# Side-chain changes in a minibinder for a molybdopterin synthase subunit

The target is the molybdopterin synthase sulfur carrier subunit from Alphaproteobacteria.

Target sequence: MITCVYFAWVREGIGCESETIAPPADCTSLADIIHWLKGQSPGHHRVLADPSALRFAINLDHATLESPIREGDELAIFPPITGG

Starting binder: SVQEAVEAIPKDYLAKAQQAFDAAVELGKNSPELNKLSEEDKDNYLIGVFLDKAKELKKAMLEGIAAVQ

Computed backbone of the complex, before any changes:
């Protein structure tokens, strides 16, 4: 189980501020999680279509798509704070 | 009651974390000295402000739960 927290237009586009997800056991990197998460709804697909346009934190530490992610982690997804 | 406090803490944490993000956005708008940085360096600085505040909020929430027990 992983807890996702969403901010700003990521929250608005997905339609919730947080959710708990149960990705497949073979999802071991953040990139794997984002790919799987894109398939969960049209909102997820639109928001996560270009992950390079987004920012991530795992357990409130800034993360990249190559970062490992584990059972019980908290994943924050948010846009660039400066817009760009 | 203890039950009500436990259920409110996750929502209160989420609300305060959303506010911390919005505050970092406003800090960027209201700090012209940050415009001396590249857009990337400014964004990284503001992400740090947001995440540091969120860590403090989560720590305070967890300490509050431990203190009730």

Every structure and binding outcome here comes from computation, not from experiment.

## Leu14 to Val

Problem: In the binder's first helix, Leu14 rests against target Val5, Glu17 and Ser18. What does shortening it to Val do?

Solution: The mutant ranks about level with the starting design, which is kept. Val still reaches target Glu17 and Ser18 but not Val5, so that contact seems dispensable.

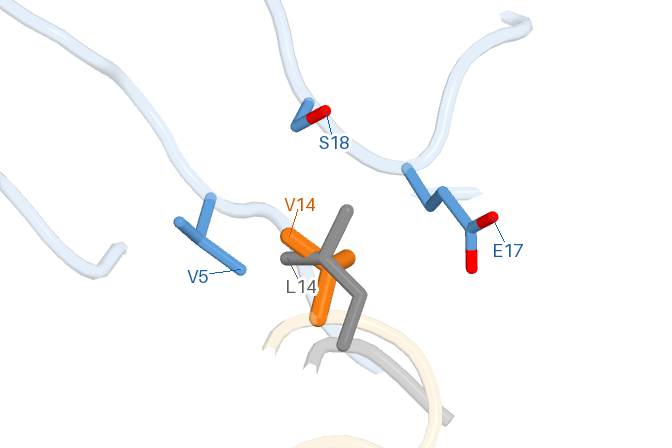
Leu14 to Val beside target Val5, Glu17 and Ser18, with the old side chain gray, the new one orange and target residues blue. Dashes in these pictures mark polar contacts in a single prediction; the text goes by what most predictions agree on, which may be fewer bonds.

## Gln18 to Ala and Ile47 to Trp

Problem: Binder Gln18 hydrogen-bonds to target Arg11 and the Tyr6 backbone and lies against Phe7. Ile47, in the third helix, meets target Arg55, His62, Phe78 and Ile81. How do Ala18 and Trp47 fare together?

Solution: Predicted affinity is lower, and both changes are dropped. Ala18 loses the hydrogen bonds and only grazes the target. Trp47 misses target Ile81, and binder Leu51 loses target His62. Lost polar contacts or an ill-fitting ring could each be responsible.

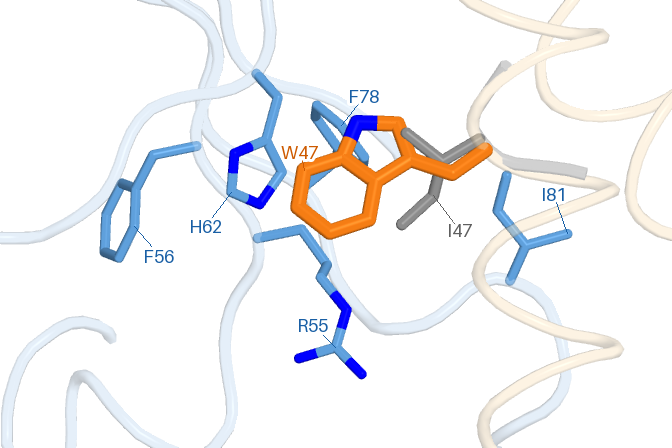
Ile47 to Trp among target Arg55, Phe56, His62, Phe78 and Ile81.

## Leu46 to Tyr

Problem: Leu46, in the binder's third helix, leans on target Ile81. What happens with Tyr there?

Solution: The mutant ranks worse and is set aside. Tyr keeps that contact, but binder Lys42 loses target Thr82. The larger, more polar ring may sit awkwardly against this target loop.

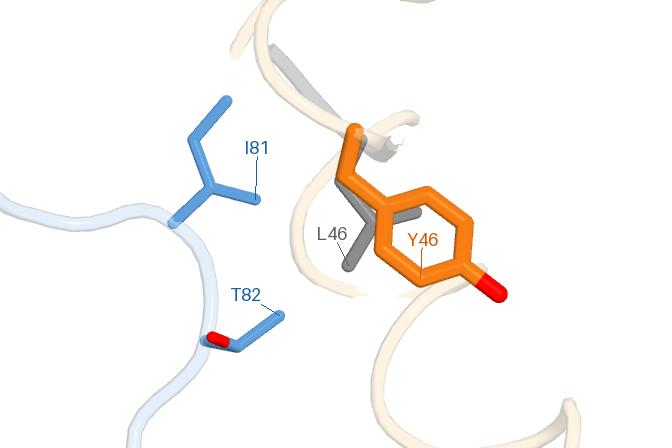
Leu46 to Tyr near target Ile81 and Thr82.

## Leu57 to Ala

Problem: Binder Leu57, in the third helix, has no steady contact with the target. Does trimming it to Ala matter?

Solution: This mutant comes out ahead in the prediction and becomes the best design so far. Ala57 makes no steady contact either. Binder Tyr13 gains packing on target Glu74 and binder Gln18 loses packing on target Arg11, but the same shifts accompany Leu14 to Val without benefit, so they do not explain the gain.

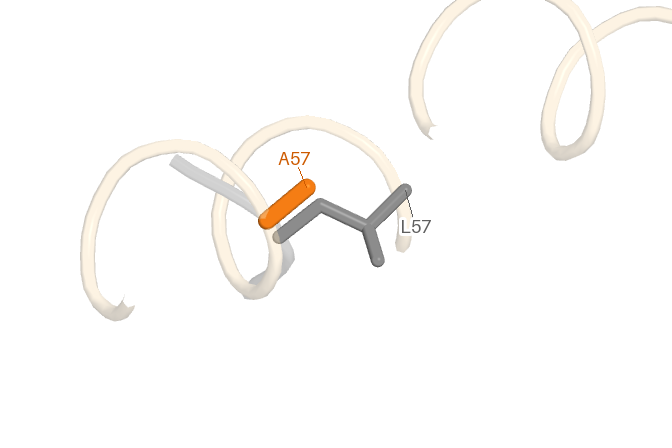
Leu57 to Ala, with no target residue near enough to draw.

## Glu39 to Lys

Problem: In the best design so far, third-helix Glu39 hydrogen-bonds to target Thr82. What follows from reversing its charge with Lys?

Solution: Predicted affinity is about the same, and Glu stays. Lys only brushes target Thr82, suggesting that the hydrogen bond contributes little.

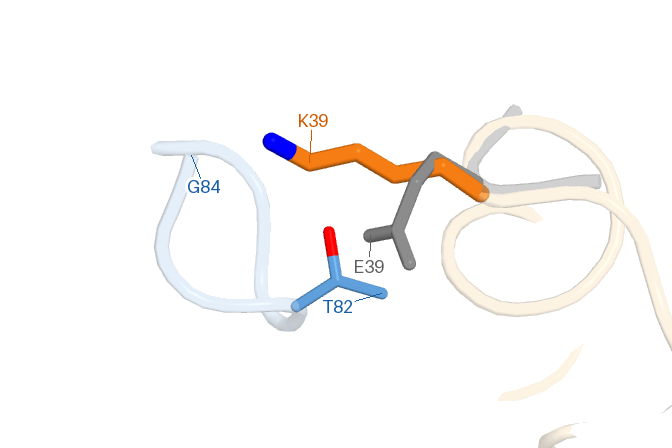
Glu39 to Lys near target Thr82 and Gly84.

## Glu7 to Ala

Problem: Binder Glu7, early in the first helix, has no lasting target contact. What is the effect of removing its charge with Ala?

Solution: The predicted effect is neutral, so the change is not kept. Ala also lies away from the target, which fits that result.

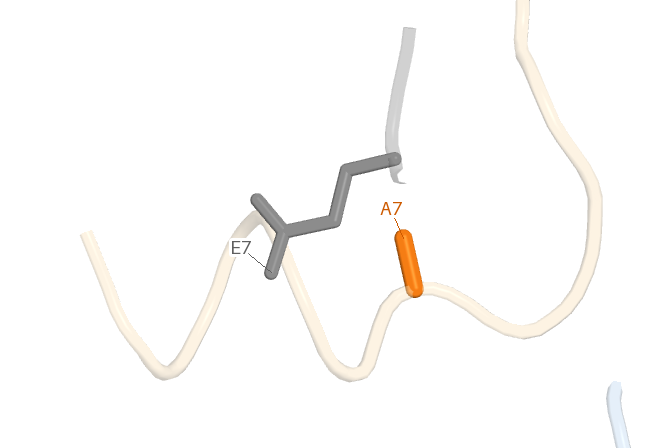
Glu7 to Ala, with the old binder laid onto the new pose and no target residue close enough to show.

## Gln3 to Glu and Glu7 to Arg

Problem: Neither Gln3 nor Glu7 of the binder steadily touches the target. How does an acid at 3 with a base at 7 compare?

Solution: The ranking hardly moves, and neither change is adopted. Both new side chains stay off the interface, so this end of the helix appears tolerant of charge changes.

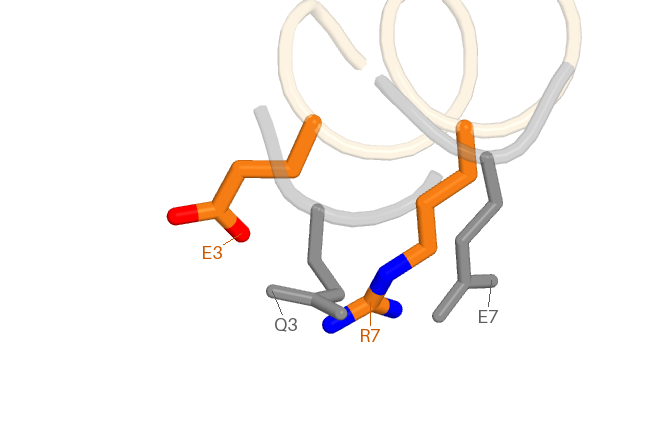
Gln3 to Glu and Glu7 to Arg, with no target residue within drawing range.

## Ala54 to Asp and Lys55 to Pro

Problem: In the binder's third helix, Ala54 and Lys55 both contact target Leu60, and Lys55 forms a salt bridge with target Asp61. What do Asp54 and Pro55 do?

Solution: The mutant ranks far worse and is discarded. No reliable bound arrangement is predicted, so its contacts are unknown. Proline tends to break helices and cannot form the salt bridge, while Asp would put a charge against a hydrophobic side chain. Either could account for the loss.

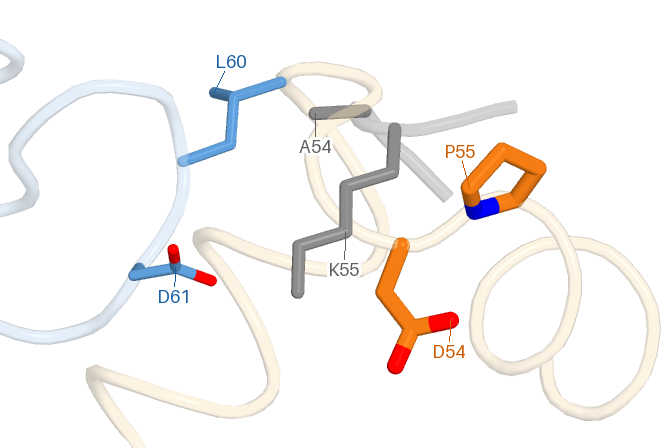
Lys55 to Pro and Ala54 to Asp near target Leu60 and Asp61, with the mutant laid onto the earlier design's pose.

## Asp43 to Val and Lys55 to Trp

Problem: Binder Asp43, in the third helix, forms a salt bridge with target Arg55, lies against Pro80 and Thr82, and hydrogen-bonds to the backbone of Ile81 and Thr82. Binder Lys55 meets target Leu60 and Asp61. What if both become hydrophobic, as Val43 and Trp55?

Solution: The predicted effect is strongly negative, and the pair is rejected. The mutant cannot be placed on the target with confidence. Giving up both salt bridges and the backbone hydrogen bonds is a plausible cause, though the two changes cannot be separated.

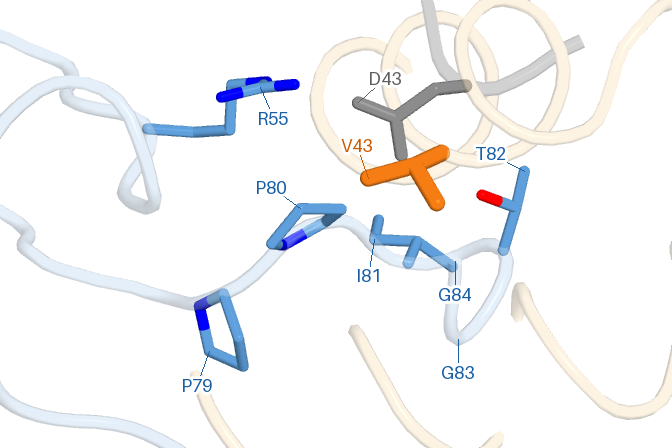
Asp43 to Val by target Arg55 and the Pro79 to Gly84 stretch, with the mutant laid onto the earlier design's pose.

## Phe21 to Val

Problem: From the binder's first helix, Phe21 nestles among target Phe7, Ala8, Phe78, Pro79 and Ile81. How does Val do in its place?

Solution: This mutant is expected to be a weaker binder, so Phe remains. Val reaches only target Phe7 and Ile81 and is probably too small to fill this hydrophobic site.

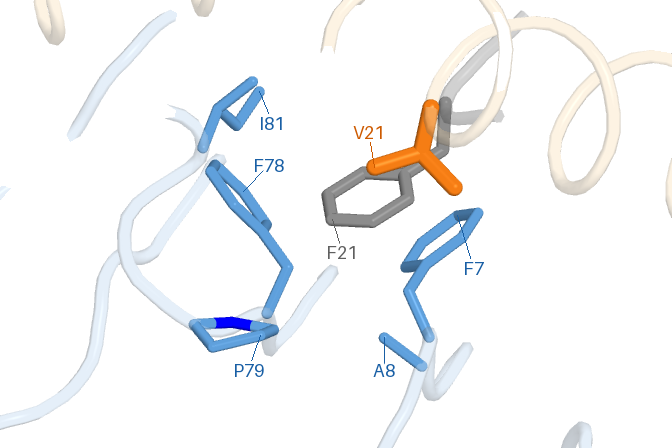
Phe21 to Val among target Phe7, Ala8, Phe78, Pro79 and Ile81.

## Leu51 to Arg

Problem: Leu51, in the binder's third helix, lies against target Ala57, Leu60, Asp61 and His62. What does Arg do here?

Solution: It comes out far behind in the prediction, and Leu is retained. Arg gains a salt bridge with target Asp61 and a hydrogen bond to the Leu60 backbone, but leaves Ala57 and His62. The binder shifts, making new contacts around its residues 35 to 42 while its Tyr13, Leu14 and Phe21 lose packing on target Glu74, Ser18 and Ile81, respectively. The added polar contacts apparently cannot repay the lost fit.

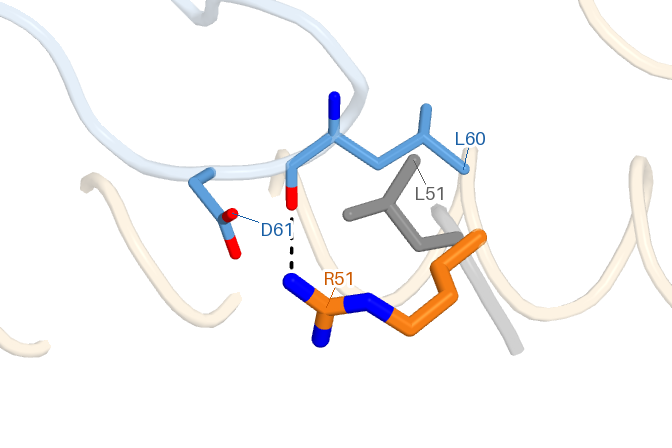
Leu51 to Arg by target Leu60 and Asp61, with the old binder laid onto the new pose.

## Gly64 to Ala

Problem: Binder Gly64, late in the third helix, makes no steady target contact. Does adding a methyl group to give Ala make a difference?

Solution: Predicted affinity is higher, and Ala64 joins Ala57 in the best design so far. No new contact explains this. Ala favors helices more than Gly does, so it may steady the binder's fold.

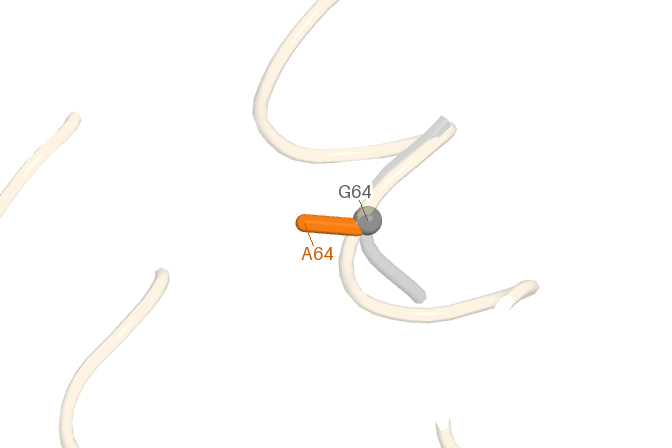
Gly64 to Ala, with no target residue near enough to draw.

## Pro10 to Lys and Ala17 to Ser

Problem: In the binder's first helix, Pro10 has no steady target contact, while Ala17 touches target Phe7. How do Lys10 and Ser17 compare?

Solution: The mutant ranks better, and both changes enter the best design so far. Lys10 stays off the target, Ser17 keeps the contact with target Phe7, and binder Leu51 registers a contact with target Asp61. These contacts offer little explanation. Removing proline may regularize the helix, but neither change can be credited alone.

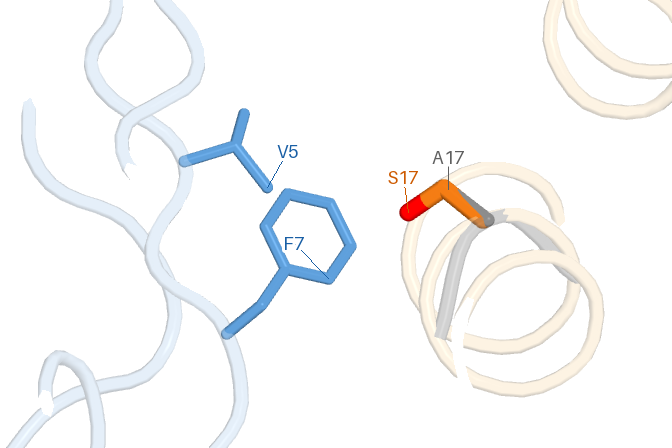
Ala17 to Ser near target Val5 and Phe7.

## Asp43 to Leu and Leu51 to Ala

Problem: Binder Asp43 pairs with target Arg55 and the backbone of Ile81 and Thr82, while binder Leu51 covers target Ala57, Leu60, Asp61 and His62. What results from Leu43 with Ala51?

Solution: A weaker binder is expected, and neither change is carried forward. Leu43 touches target Pro80 and Thr82 without the salt bridge or hydrogen bonds, and Ala51 scarcely reaches target Leu60. Binder Ile47 also loses target Arg55 and His62, and binder Phe50 loses target Ile81. The third helix seems to loosen, through either change or both.

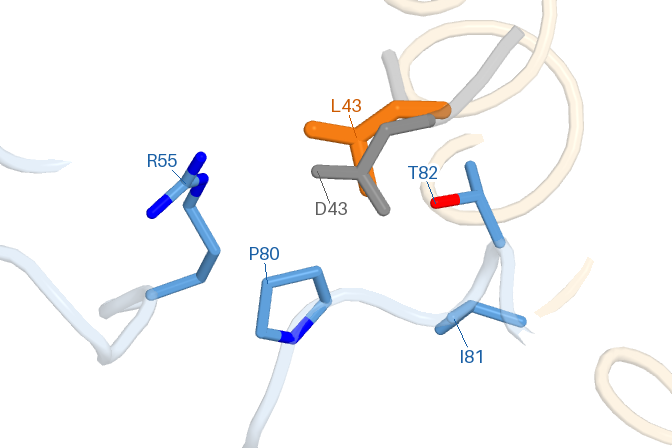
Asp43 to Leu near target Arg55, Pro80, Ile81 and Thr82.

## Phe21 to Trp

Problem: Binder Phe21 sits among target Phe7, Ala8, Phe78, Pro79 and Ile81. What does the larger ring of Trp do?

Solution: The two rank about equally, and Phe stays. Trp keeps the same partners, but binder Ala24, Val25 and Phe50 lose target Ile81. Together with the Val mutant, this suggests the site needs a large side chain but gains nothing beyond Phe.

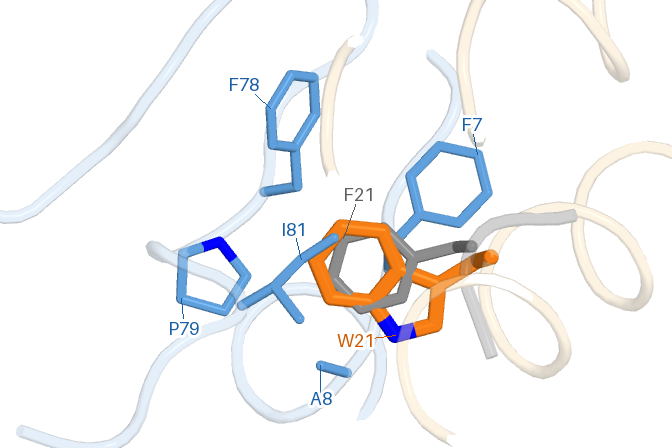
Phe21 to Trp among target Phe7, Ala8, Phe78, Pro79 and Ile81.

## Asp12 to Glu

Problem: Asp12, in the binder's first helix, has no lasting target contact. Does lengthening it to Glu matter?

Solution: Predicted affinity is essentially unchanged, and Asp is kept. Glu carries the same charge and likewise stays clear of the target.

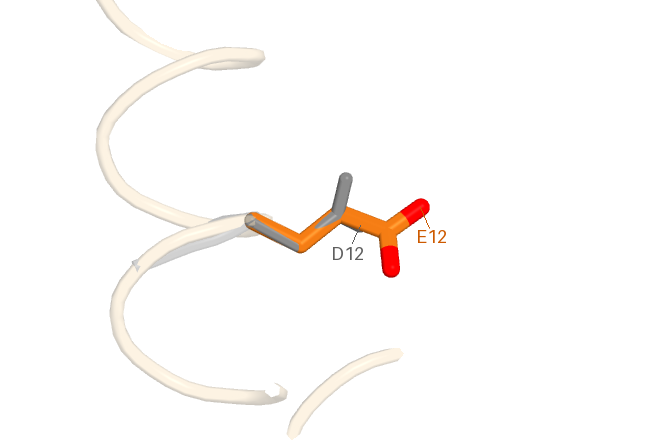
Asp12 to Glu, with no target residue close enough to show.

## Gln18 to Met

Problem: Binder Gln18 lies on target Phe7 and hydrogen-bonds to target Arg11 and the Tyr6 backbone. How does nonpolar Met fare?

Solution: The prediction shows a near tie, so Gln remains. Met loses both hydrogen bonds but still rests on target Phe7, suggesting that packing by a long side chain can suffice. Ala at this position loses most of that packing, though its pairing with Trp47 obscures the cost.

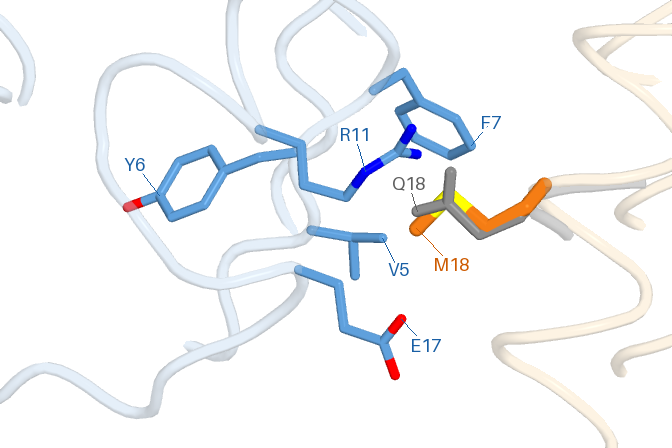
Gln18 to Met near target Val5, Tyr6, Phe7, Arg11 and Glu17.

## The resulting design

The best design overall carries Pro10 to Lys, Ala17 to Ser, Leu57 to Ala and Gly64 to Ala. It ranks far better than the start, with a confidently predicted interface. Of these positions only 17 steadily touches the target, so the gain may come largely from the binder's own structure.

Final binder: SVQEAVEAIKKDYLAKSQQAFDAAVELGKNSPELNKLSEEDKDNYLIGVFLDKAKEAKKAMLEAIAAVQ

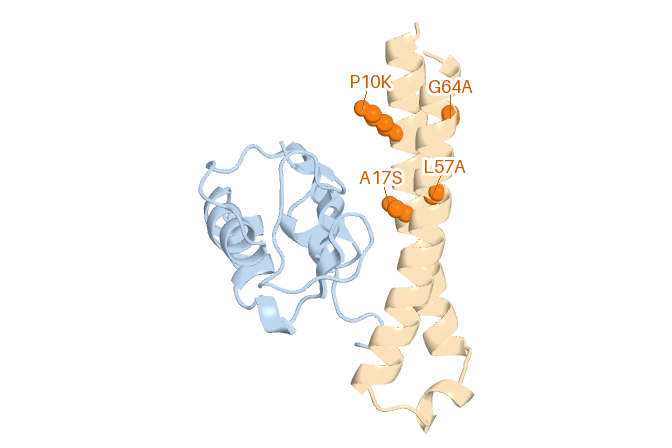
The final complex, with the target pale blue, the binder pale orange and side chains that differ from the start as orange spheres.

## What the predictions favor for this target

The predictions favor hydrophobic cover over target Phe7, Phe78 and Ile81. That means a large aromatic at binder position 21, supported by Leu46, Ile47 and Phe50. Leu suits position 51, against target Ala57, Leu60 and His62, and a long side chain such as Gln or Met suits position 18.

Around this core, they favor keeping binder Asp43 for target Arg55 and the nearby loop backbone, small Ala54 against target Leu60, and Lys55 for target Asp61, although these are only changed in pairs. Binder Tyr13 and Lys58 hold target Glu74 but are untested. Away from the interface, Ala is favored at 57 and 64, while positions 3, 7 and 12 tolerate the changes tried.

The predictions argue against Val at 21, Tyr at 46 and especially Arg at 51. On the weaker evidence of paired changes, they also disfavor Trp at 47, Asp54 with a mid-helix Pro55, and trading the salt bridges at 43 and 55 for hydrophobic side chains.